User: The target is a transcriptional regulator from Actinomycetes, possibly just one domain of it, and the binder is a nanobody.

Target sequence: MEPDQPSYISYEEFGRRFLEYAVSEQRIAEAFGELTGAAFDFGPIGVGPGRLAKVTAQVELGRPRILRYVDAFISFELTIPLHVDLVVDLAVDRSRFRVDGTVHLHLTARTADPLRVIIDIAEPRPADVRVNVASATKRGQLLRVLASVDHEIRRFVARYIAEEIRKPEIAAVRNIDVATRLDAAWKL

Starting nanobody: EVQLLESGGGLVQPGGSLRLSCAASGFTFSSSYMSWVRQAPGKGPEWVSGIRGSTGKAYYADSVKGRFTISRDNSKNTLYLQMNSLRAEDTAVYYCAREIIDYKVTIIDYRGQGTLVTVSS

The two are predicted to dock like this:
């Protein structure tokens, strides 16, 4: 075997391989894994006729599922399990429900001047939170109460995730200054 | 080397049924969490269903719950997806995947060529 015979590749191929190495599932996992087990409260919120029903919920995030794919861009589909424990408090009755759902995020690696890698995270919207709170019951009055709060819960979860994305743990993944890192690596 | 070979795809009418198979090798299949992923033309991949190792507990995306059944045969190192009540929206390339789980995340590792399912009236 001749160890001094390199397999040359084009600048374009080198750049592509560099990006695929730098933007890995593991790097995304390290950033987004911090969401696992996060728990937060929603409400109380008045709903239904005269806003007399009170809804509270405890929301918990599970382990993200990470799907990488490469076409024109290196992209990731993240699916974050969502667990919702609800309490509906009517004047004479109190009901508890547990509902499962998911939060969906789309990430795209982009390159930018001057020599940066940007992880573009699509802002989560209520539509990216997939939960059917009304499915917890078949009782018509409770069904209408839970259906009326579905959008508020999805909006609240989307807002929570958007705030978490802005924190340093995830922000460090979003902007990679390659030039600065190369300068640091090549200085002795 | 991990190998995943999908089969059983084809053209089917809405409301029809198909059964997908995945032959697995290069890892301890019986202890691995396995899943199906699909990718519709021009869209990103979507996790469809997963199944635990020896216990066989199954999980489903809401879009397929009640219509699809994941199963496994550990003696044959084979994963299955029974798809019933198929819809046009189910048209995709279906991939068999291994789940790489740590306590913080699940990485969906799919690498086969997939098998095409087309649902068309």
């Amino acid at each position: 075997m001749e160890p001094d015979q390199p397999s040359y590749i084009s600048y374009e191929e080198f750049g592509r391989r560099f990006l695929e190495y730098a933007v890995s599932e593991q790097r995304i996992a390290e950033a987004f894994g911090e969401l696992t087990g996060a728990a937060f409260d929603f409400g109380p919120i008045g709903v239904g006729p005269g806003r007399l029903a009170k809804v509270t919920a405890q929301v918990e995030l599970g382990r993200p599922r990470i799907l990488r794919y490469v076409d024109a861009f290196i992209s990731f589909e993240l699916t974050i399990p969502l667990h919702v424990d609800l309490v509906v408090d009517l004047a004479v009755d109190r009901s508890r429900f547990r509902v499962d759902g998911t939060v969906h995020l789309h990430l795209t690696a982009r390159t930018a001047d001057p020599l940066r890698v940007i992880i573009d995270i699509a802002e989560p919207r209520p539509a990216d939170v997939r939960v059917n709170v009304a499915s917890a019951t078949k009782r018509g009055q409770l069904l209408r109460v839970l259906a009326s709060v579905d959008h508020e819960i999805r909006r609240f979860v989307a807002r929570y995730i958007a705030e978490e994305i802005r924190k340093p743990e995830i922000a460090a993944v979003r902007n990679i200054d390659v030039a600065t890192r190369l300068d640091a690596a090549w200085k002795l | 080397e991990v190998q995943l070979l999908e089969s059983g795809g084809g053209l089917v009418q809405p409301g029809g049924s198909l059964r997908l198979s995945c032959a697995a090798s290069g890892f301890t299949f019986s202890s691995s969490y396995m899943s199906w992923v699909r990718q519709a033309p021009g869209k990103g991949p979507e996790w469809v269903s997963g199944i635990r190792g020896s216990t066989g507990k199954a999980y489903y995306a809401d879009s397929v719950k009640g219509r699809f059944t994941i199963s496994r045969d550990n003696s044959k190192n084979t994963l299955y997806l029974q798809m019933n009540s198929l819809r046009a929206e189910d048209t995709a390339v279906y991939y068999c995947a291994r789940e790489i789980i740590d306590y913080k995340v699940t990485i969906i590792d799919y690498r086969g060529q997939g098998t095409l399912v087309t649902v068309s009236s």

Where do they meet?

Reply: At a site where a target helix lies beside a strand. The nanobody's CDR3 loop pairs with that strand through backbone hydrogen bonds, while its framework residues V37, P45 and W47 rest against the target's sheet. All structures and outcomes here are computed predictions, untested by experiment. Numbering is sequential along each chain.

User: Taking the start as the current lead, what does Y103T/Y110N do to binding?

Reply: It is predicted to impair it severely. Binder Y103 only grazes the target, whereas Y110 lies against target L67 and hydrogen-bonds to the R68 backbone. Losing Y110 may matter more, but the mutant has no reliable pose.

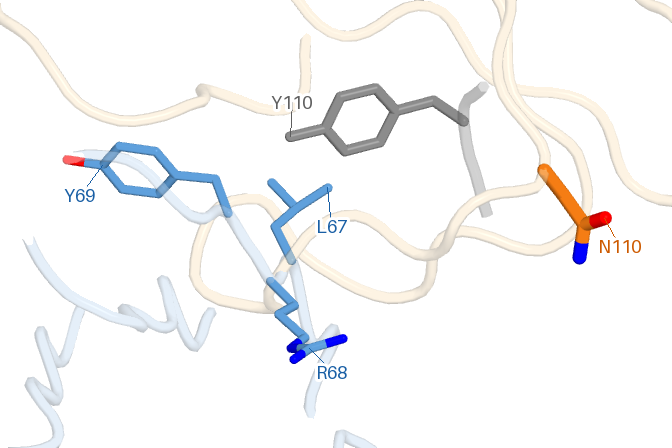
Y110N overlaid on the lead's pose near target L67 and R68, with the old side chain gray, the new orange and target residues blue. The close-ups each come from a single predicted structure, whose polar contacts are dashed; the discussion ignores those that don't recur across predictions.

User: Does Y103Q/I107Q reduce affinity?

Reply: Yes, predicted affinity falls sharply. Binder I107 rests against target E25, and polar glutamine may replace that packing poorly. No dependable pose emerges, and Y103Q could contribute too.

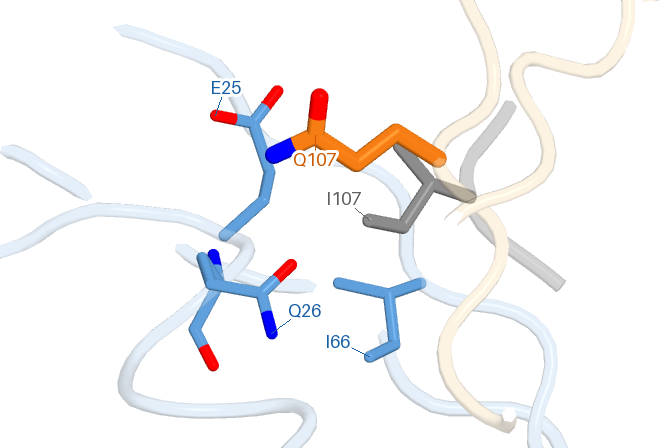
I107Q overlaid on the lead's pose near target E25, Q26 and I66.

User: Which binds more strongly, I107V or the current lead?

Reply: The lead, by prediction. Valine still touches target E25, and binder I101 gains contact with target R63, so the contacts do not explain the decline.

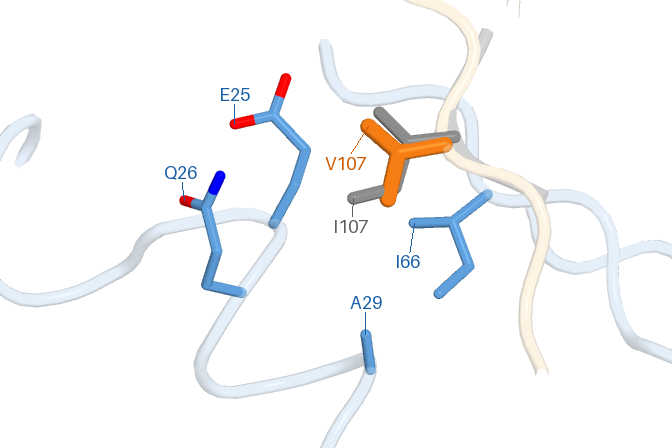
I107V beside target E25, Q26, A29 and I66.

User: Briefly, D102E/T106V/I107H and binding?

Reply: Predicted binding weakens, and the pose is uncertain. Binder D102 is peripheral, but valine lacks the hydroxyl T106 can offer target R63, and histidine changes the side chain facing target E25. Their effects cannot be separated.

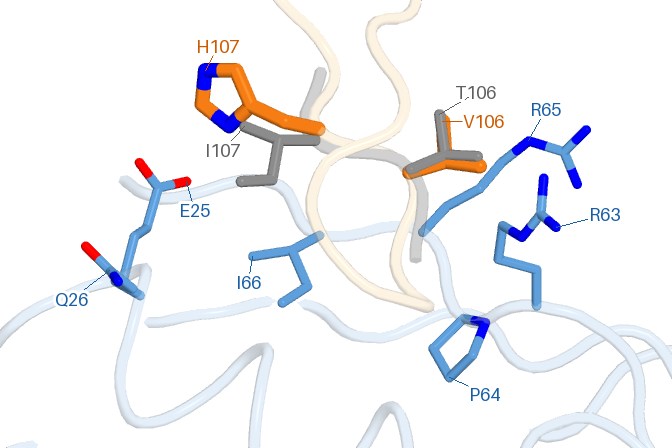
T106V/I107H near target E25 and R63 to I66.

User: Does V105L lower affinity?

Reply: Yes, modelled affinity drops. Binder V105 nestles among target A29, P64 and I66, while leucine keeps only A29, suggesting that it fits poorly between helix and strand.

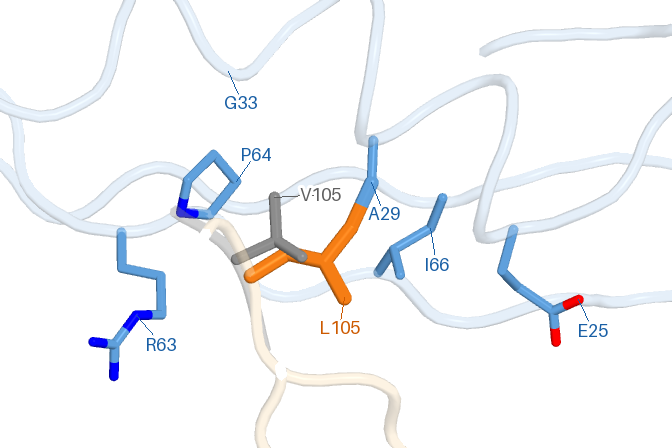
V105L among target A29, P64 and I66.

User: How does K104E rank against the current lead?

Reply: Their predicted binding looks equivalent. The salt bridge to target E34 goes, but the backbone hydrogen bond to target T36 stays, and packing is added against target T36, R63 and A29. The positive charge seems dispensable.

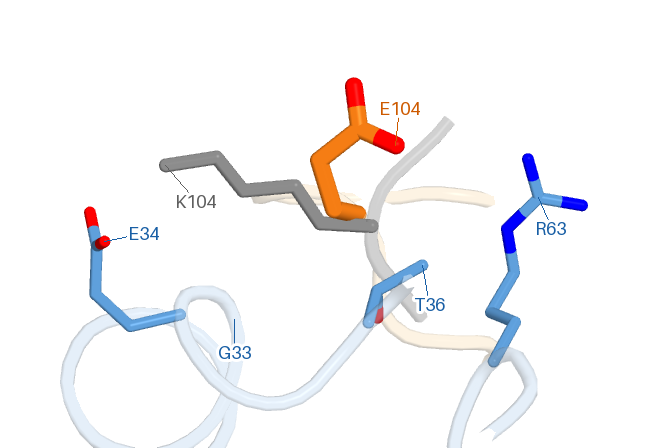
K104E near target G33, E34 and T36.

User: What is the effect of T106R/I108Y/Y110L?

Reply: A large predicted loss, with no trustworthy pose. The original residues all hydrogen-bond to the target backbone, along P64 to R68. Bulkier side chains at binder positions 106 and 108 may disrupt that pairing.

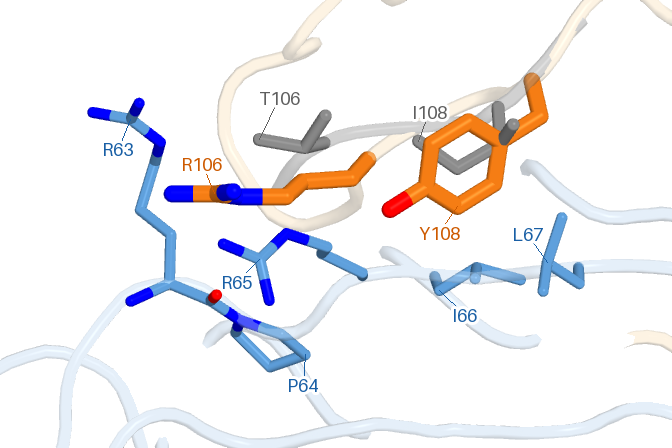
T106R/I108Y overlaid on the lead's pose along target R63 to L67.

User: Does K104W/T106Y/I107N cost affinity?

Reply: Yes, computed affinity falls steeply. The original residues meet target E34, R63 and E25, respectively. Two large rings and a polar asparagine may suit this stretch badly, though the mutant cannot be placed reliably.

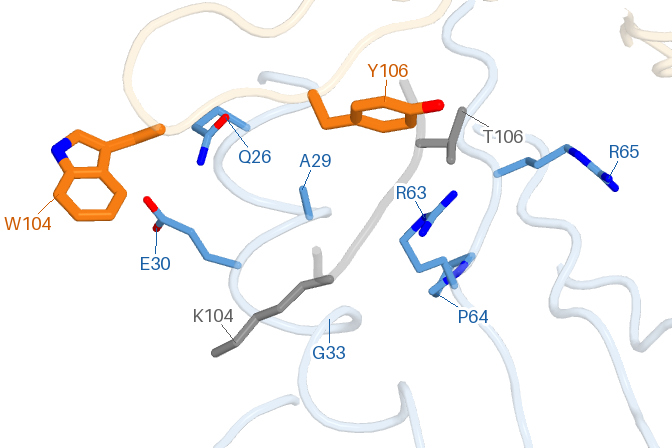
K104W/T106Y overlaid on the lead's pose near target G33, R63 and R65.

User: Rank K104L/T106S/I108T against the current lead.

Reply: The lead is predicted to bind far more strongly. Binder T106 and I108 both lean on target R65, and I108 also on L67. Smaller, more polar replacements may cover them less well, but the mutant's contacts are unresolved.

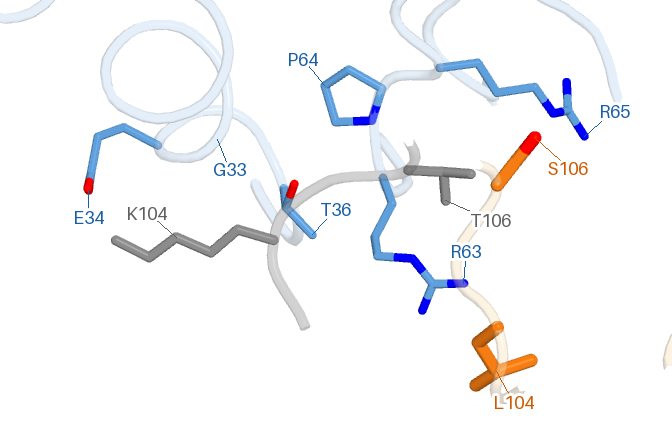
K104L/T106S overlaid on the lead's pose near target E34, T36 and R65.

User: What about Y103D/V105K?

Reply: It greatly impairs predicted binding, leaving no convincing pose. Lysine would bring a charge where binder V105 meets nonpolar target A29, P64 and I66. That is a plausible cause, although Y103D adds a charge nearby too.

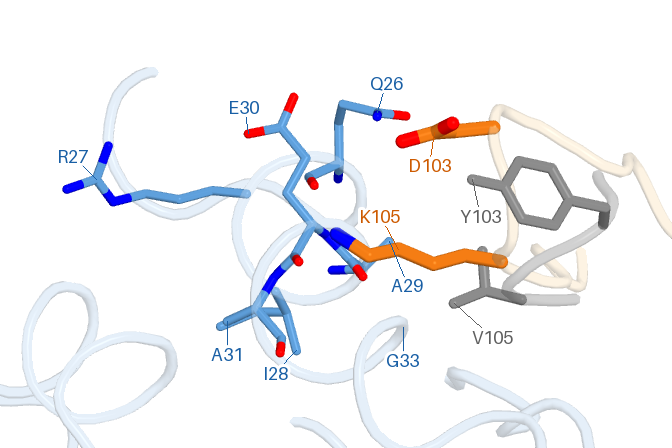
Y103D/V105K overlaid on the lead's pose near target A29, E30 and G33.

User: Does Y103H/T106I/I107F reduce affinity?

Reply: No, predicted affinity rises, and this becomes the current lead. Binder I106 trades a hydrogen bond to target R63 for packing, preserving the backbone pairing. F107 reaches beyond target E25 to A29 and I66, binder E99 gains a salt bridge to target R65, and H103 stays peripheral. Broader nonpolar contact may help, but no substitution can be credited alone.

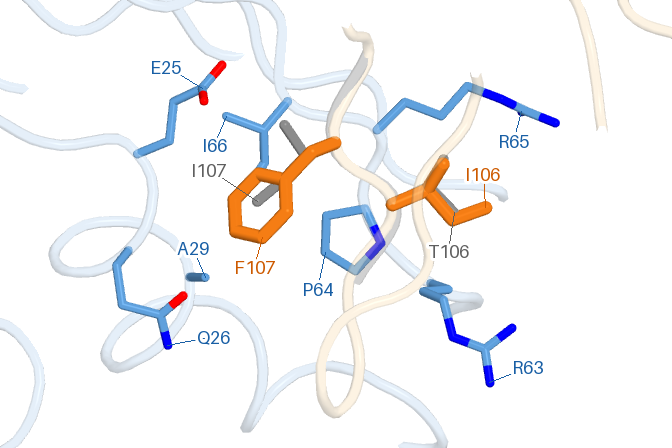
T106I/I107F near target E25, A29, R63 and I66.

User: Which is stronger, K104R/I106T/F107V or the current lead?

Reply: The lead, in the predictions. Binder R104 forms a salt bridge with target E34, but T106 gives up packing on target R63, V107 loses target A29 and I66, and binder E99 loses its salt bridge. The losses apparently outweigh the gain.

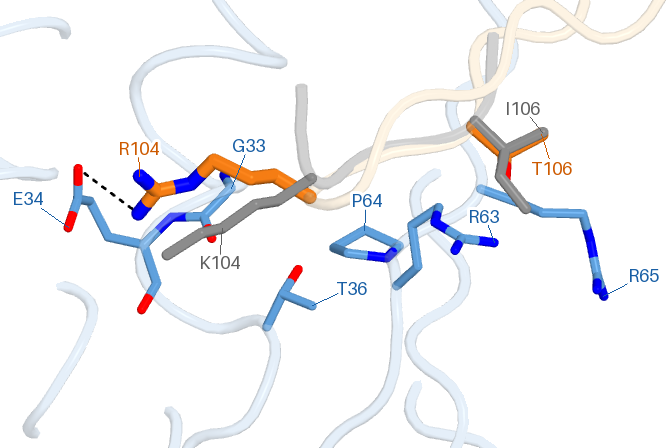
K104R/I106T near target E34, R63 and R65.

User: Briefly, I108V and binding?

Reply: It improves predicted binding and is carried forward. Valine keeps the contacts with target R65, I66 and L67. Binder F107 gains target Q26, while Y110 comes away from target L67. The smaller side chain, still well suited to a strand, may let the loop settle better.

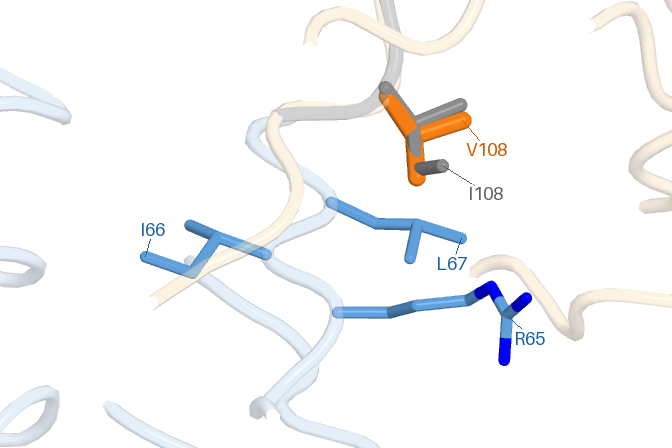
I108V beside target R65, I66 and L67.

User: Does H103Y/V105M weaken binding?

Reply: Yes, it is expected to. Tyrosine loses the backbone hydrogen bond that binder H103 now makes to target R63. Methionine adds target F32 and G33 to valine's contacts, so touching more residues does not guarantee a better design.

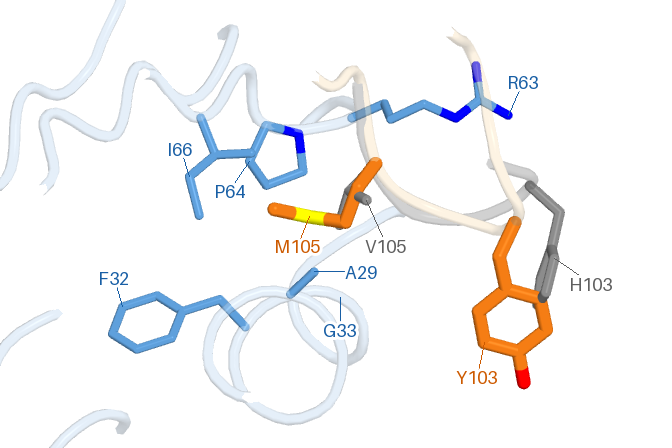
H103Y/V105M near target F32, G33 and R63.

User: How does V105L compare with the current lead on this background?

Reply: The lead has the stronger predicted binding. Leucine keeps valine's contacts this time, but binder H103, K104 and F107 lose their links to target R63, E34 and A29, respectively. Its extra bulk may displace its neighbours.

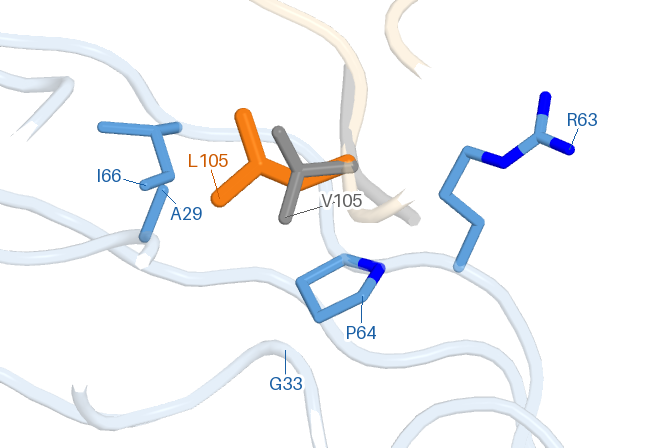
V105L beside target A29, P64 and I66.

User: What does Y33D/F107I do?

Reply: It strengthens predicted binding and becomes the current lead. Binder I107 keeps target E25, Q26 and A29 but loses I66. Binder H103 exchanges its bond to target R63 for packing on E30, and K104 settles against target T36. Binder position 33, in CDR1, makes no steady contact before or after, so the source of the gain is unclear.

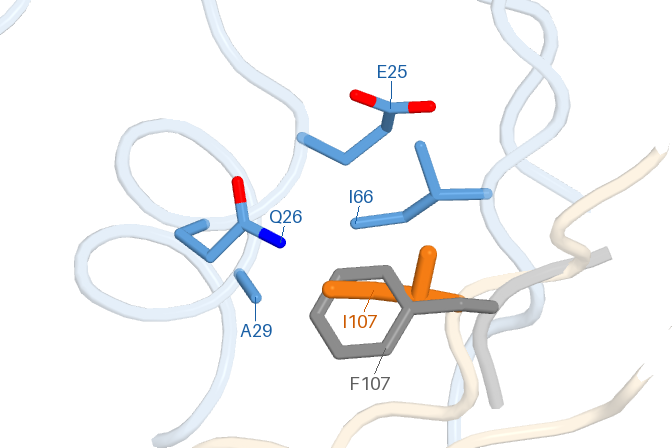
F107I near target E25, Q26, A29 and I66.

User: Does D102S/I106M reduce affinity?

Reply: Yes, predicted affinity drops greatly. Binder S102 and V108 gain backbone hydrogen bonds to target R63 and R68, respectively. However, M106 no longer packs against R63, binder E99 loses its salt bridge, and contacts with target Y69 and E30 disappear. Flexible methionine may support the interface less well than branched isoleucine, though D102S could share responsibility.

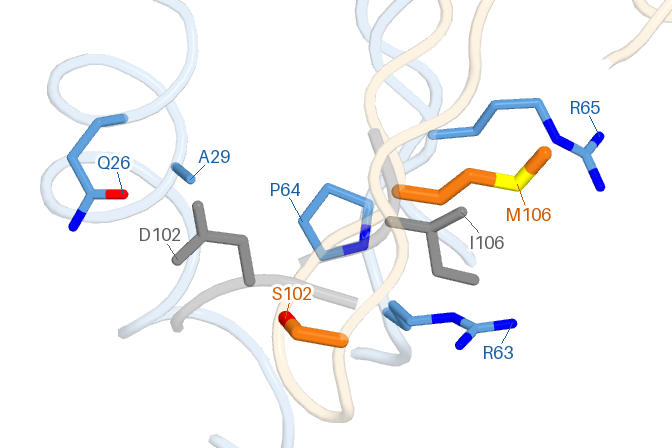
D102S/I106M near target R63, P64 and R65.

User: Rank V105P/I106W against the current lead.

Reply: The lead is predicted to be far stronger, and the mutant has no credible pose. Binder V105 and I106 hold target P64 and I66. Proline may distort the backbone there, and tryptophan may crowd the site.

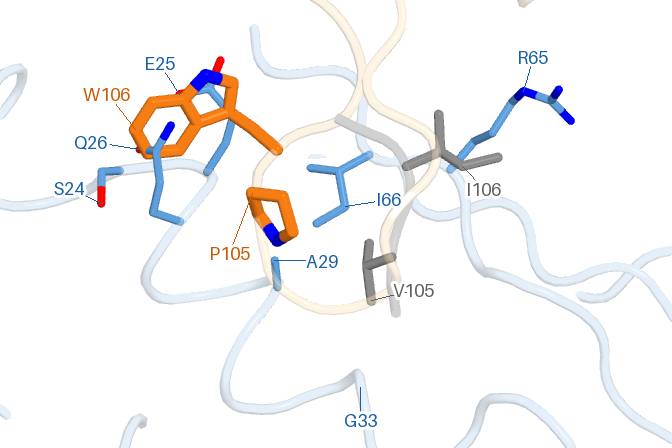
V105P/I106W overlaid on the lead's pose near target A29, R65 and I66.

User: Which design is best overall?

Reply: The one carrying Y33D/Y103H/T106I/I108V, with position 107 back at isoleucine. It is predicted to bind far better than the start, with a confidently modelled interface.

Its sequence: EVQLLESGGGLVQPGGSLRLSCAASGFTFSSSDMSWVRQAPGKGPEWVSGIRGSTGKAYYADSVKGRFTISRDNSKNTLYLQMNSLRAEDTAVYYCAREIIDHKVIIVDYRGQGTLVTVSS

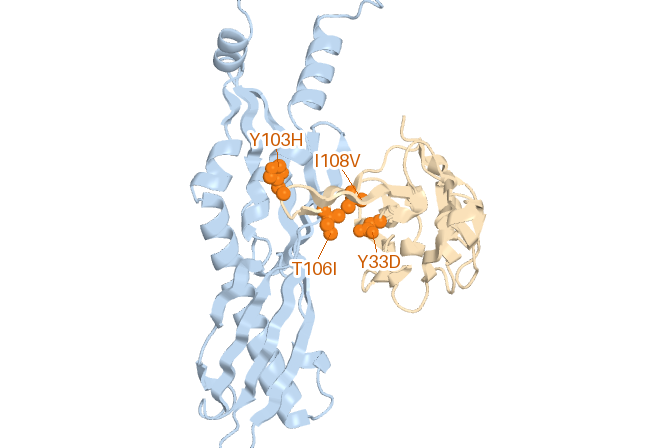
The final complex, with the target pale blue, the binder pale orange and the Y33D/Y103H/T106I/I108V side chains as orange spheres.

User: What does this target want from a binder?

Reply: The predictions favor a CDR3 that pairs with the backbone of target P64 and I66, using nonpolar, beta-branched side chains at binder positions 105 to 108. Valine suits 105, between helix and strand, and 108, against target R65 and L67. The best design has isoleucine at 106, against target R63 and R65, and at 107, against the helix, where phenylalanine also appears acceptable.

Around this core, binder E99 pairs with target R65, Y110 bonds to the target R68 backbone, and the framework covers the sheet. Binder position 104 holds target T36 through a backbone bond and tolerates either charge.

The predictions disfavor enlarging 105 or shrinking 107 to valine. Combinations that put charge or proline into the core, or large rings at 106 or 108, fare especially poorly.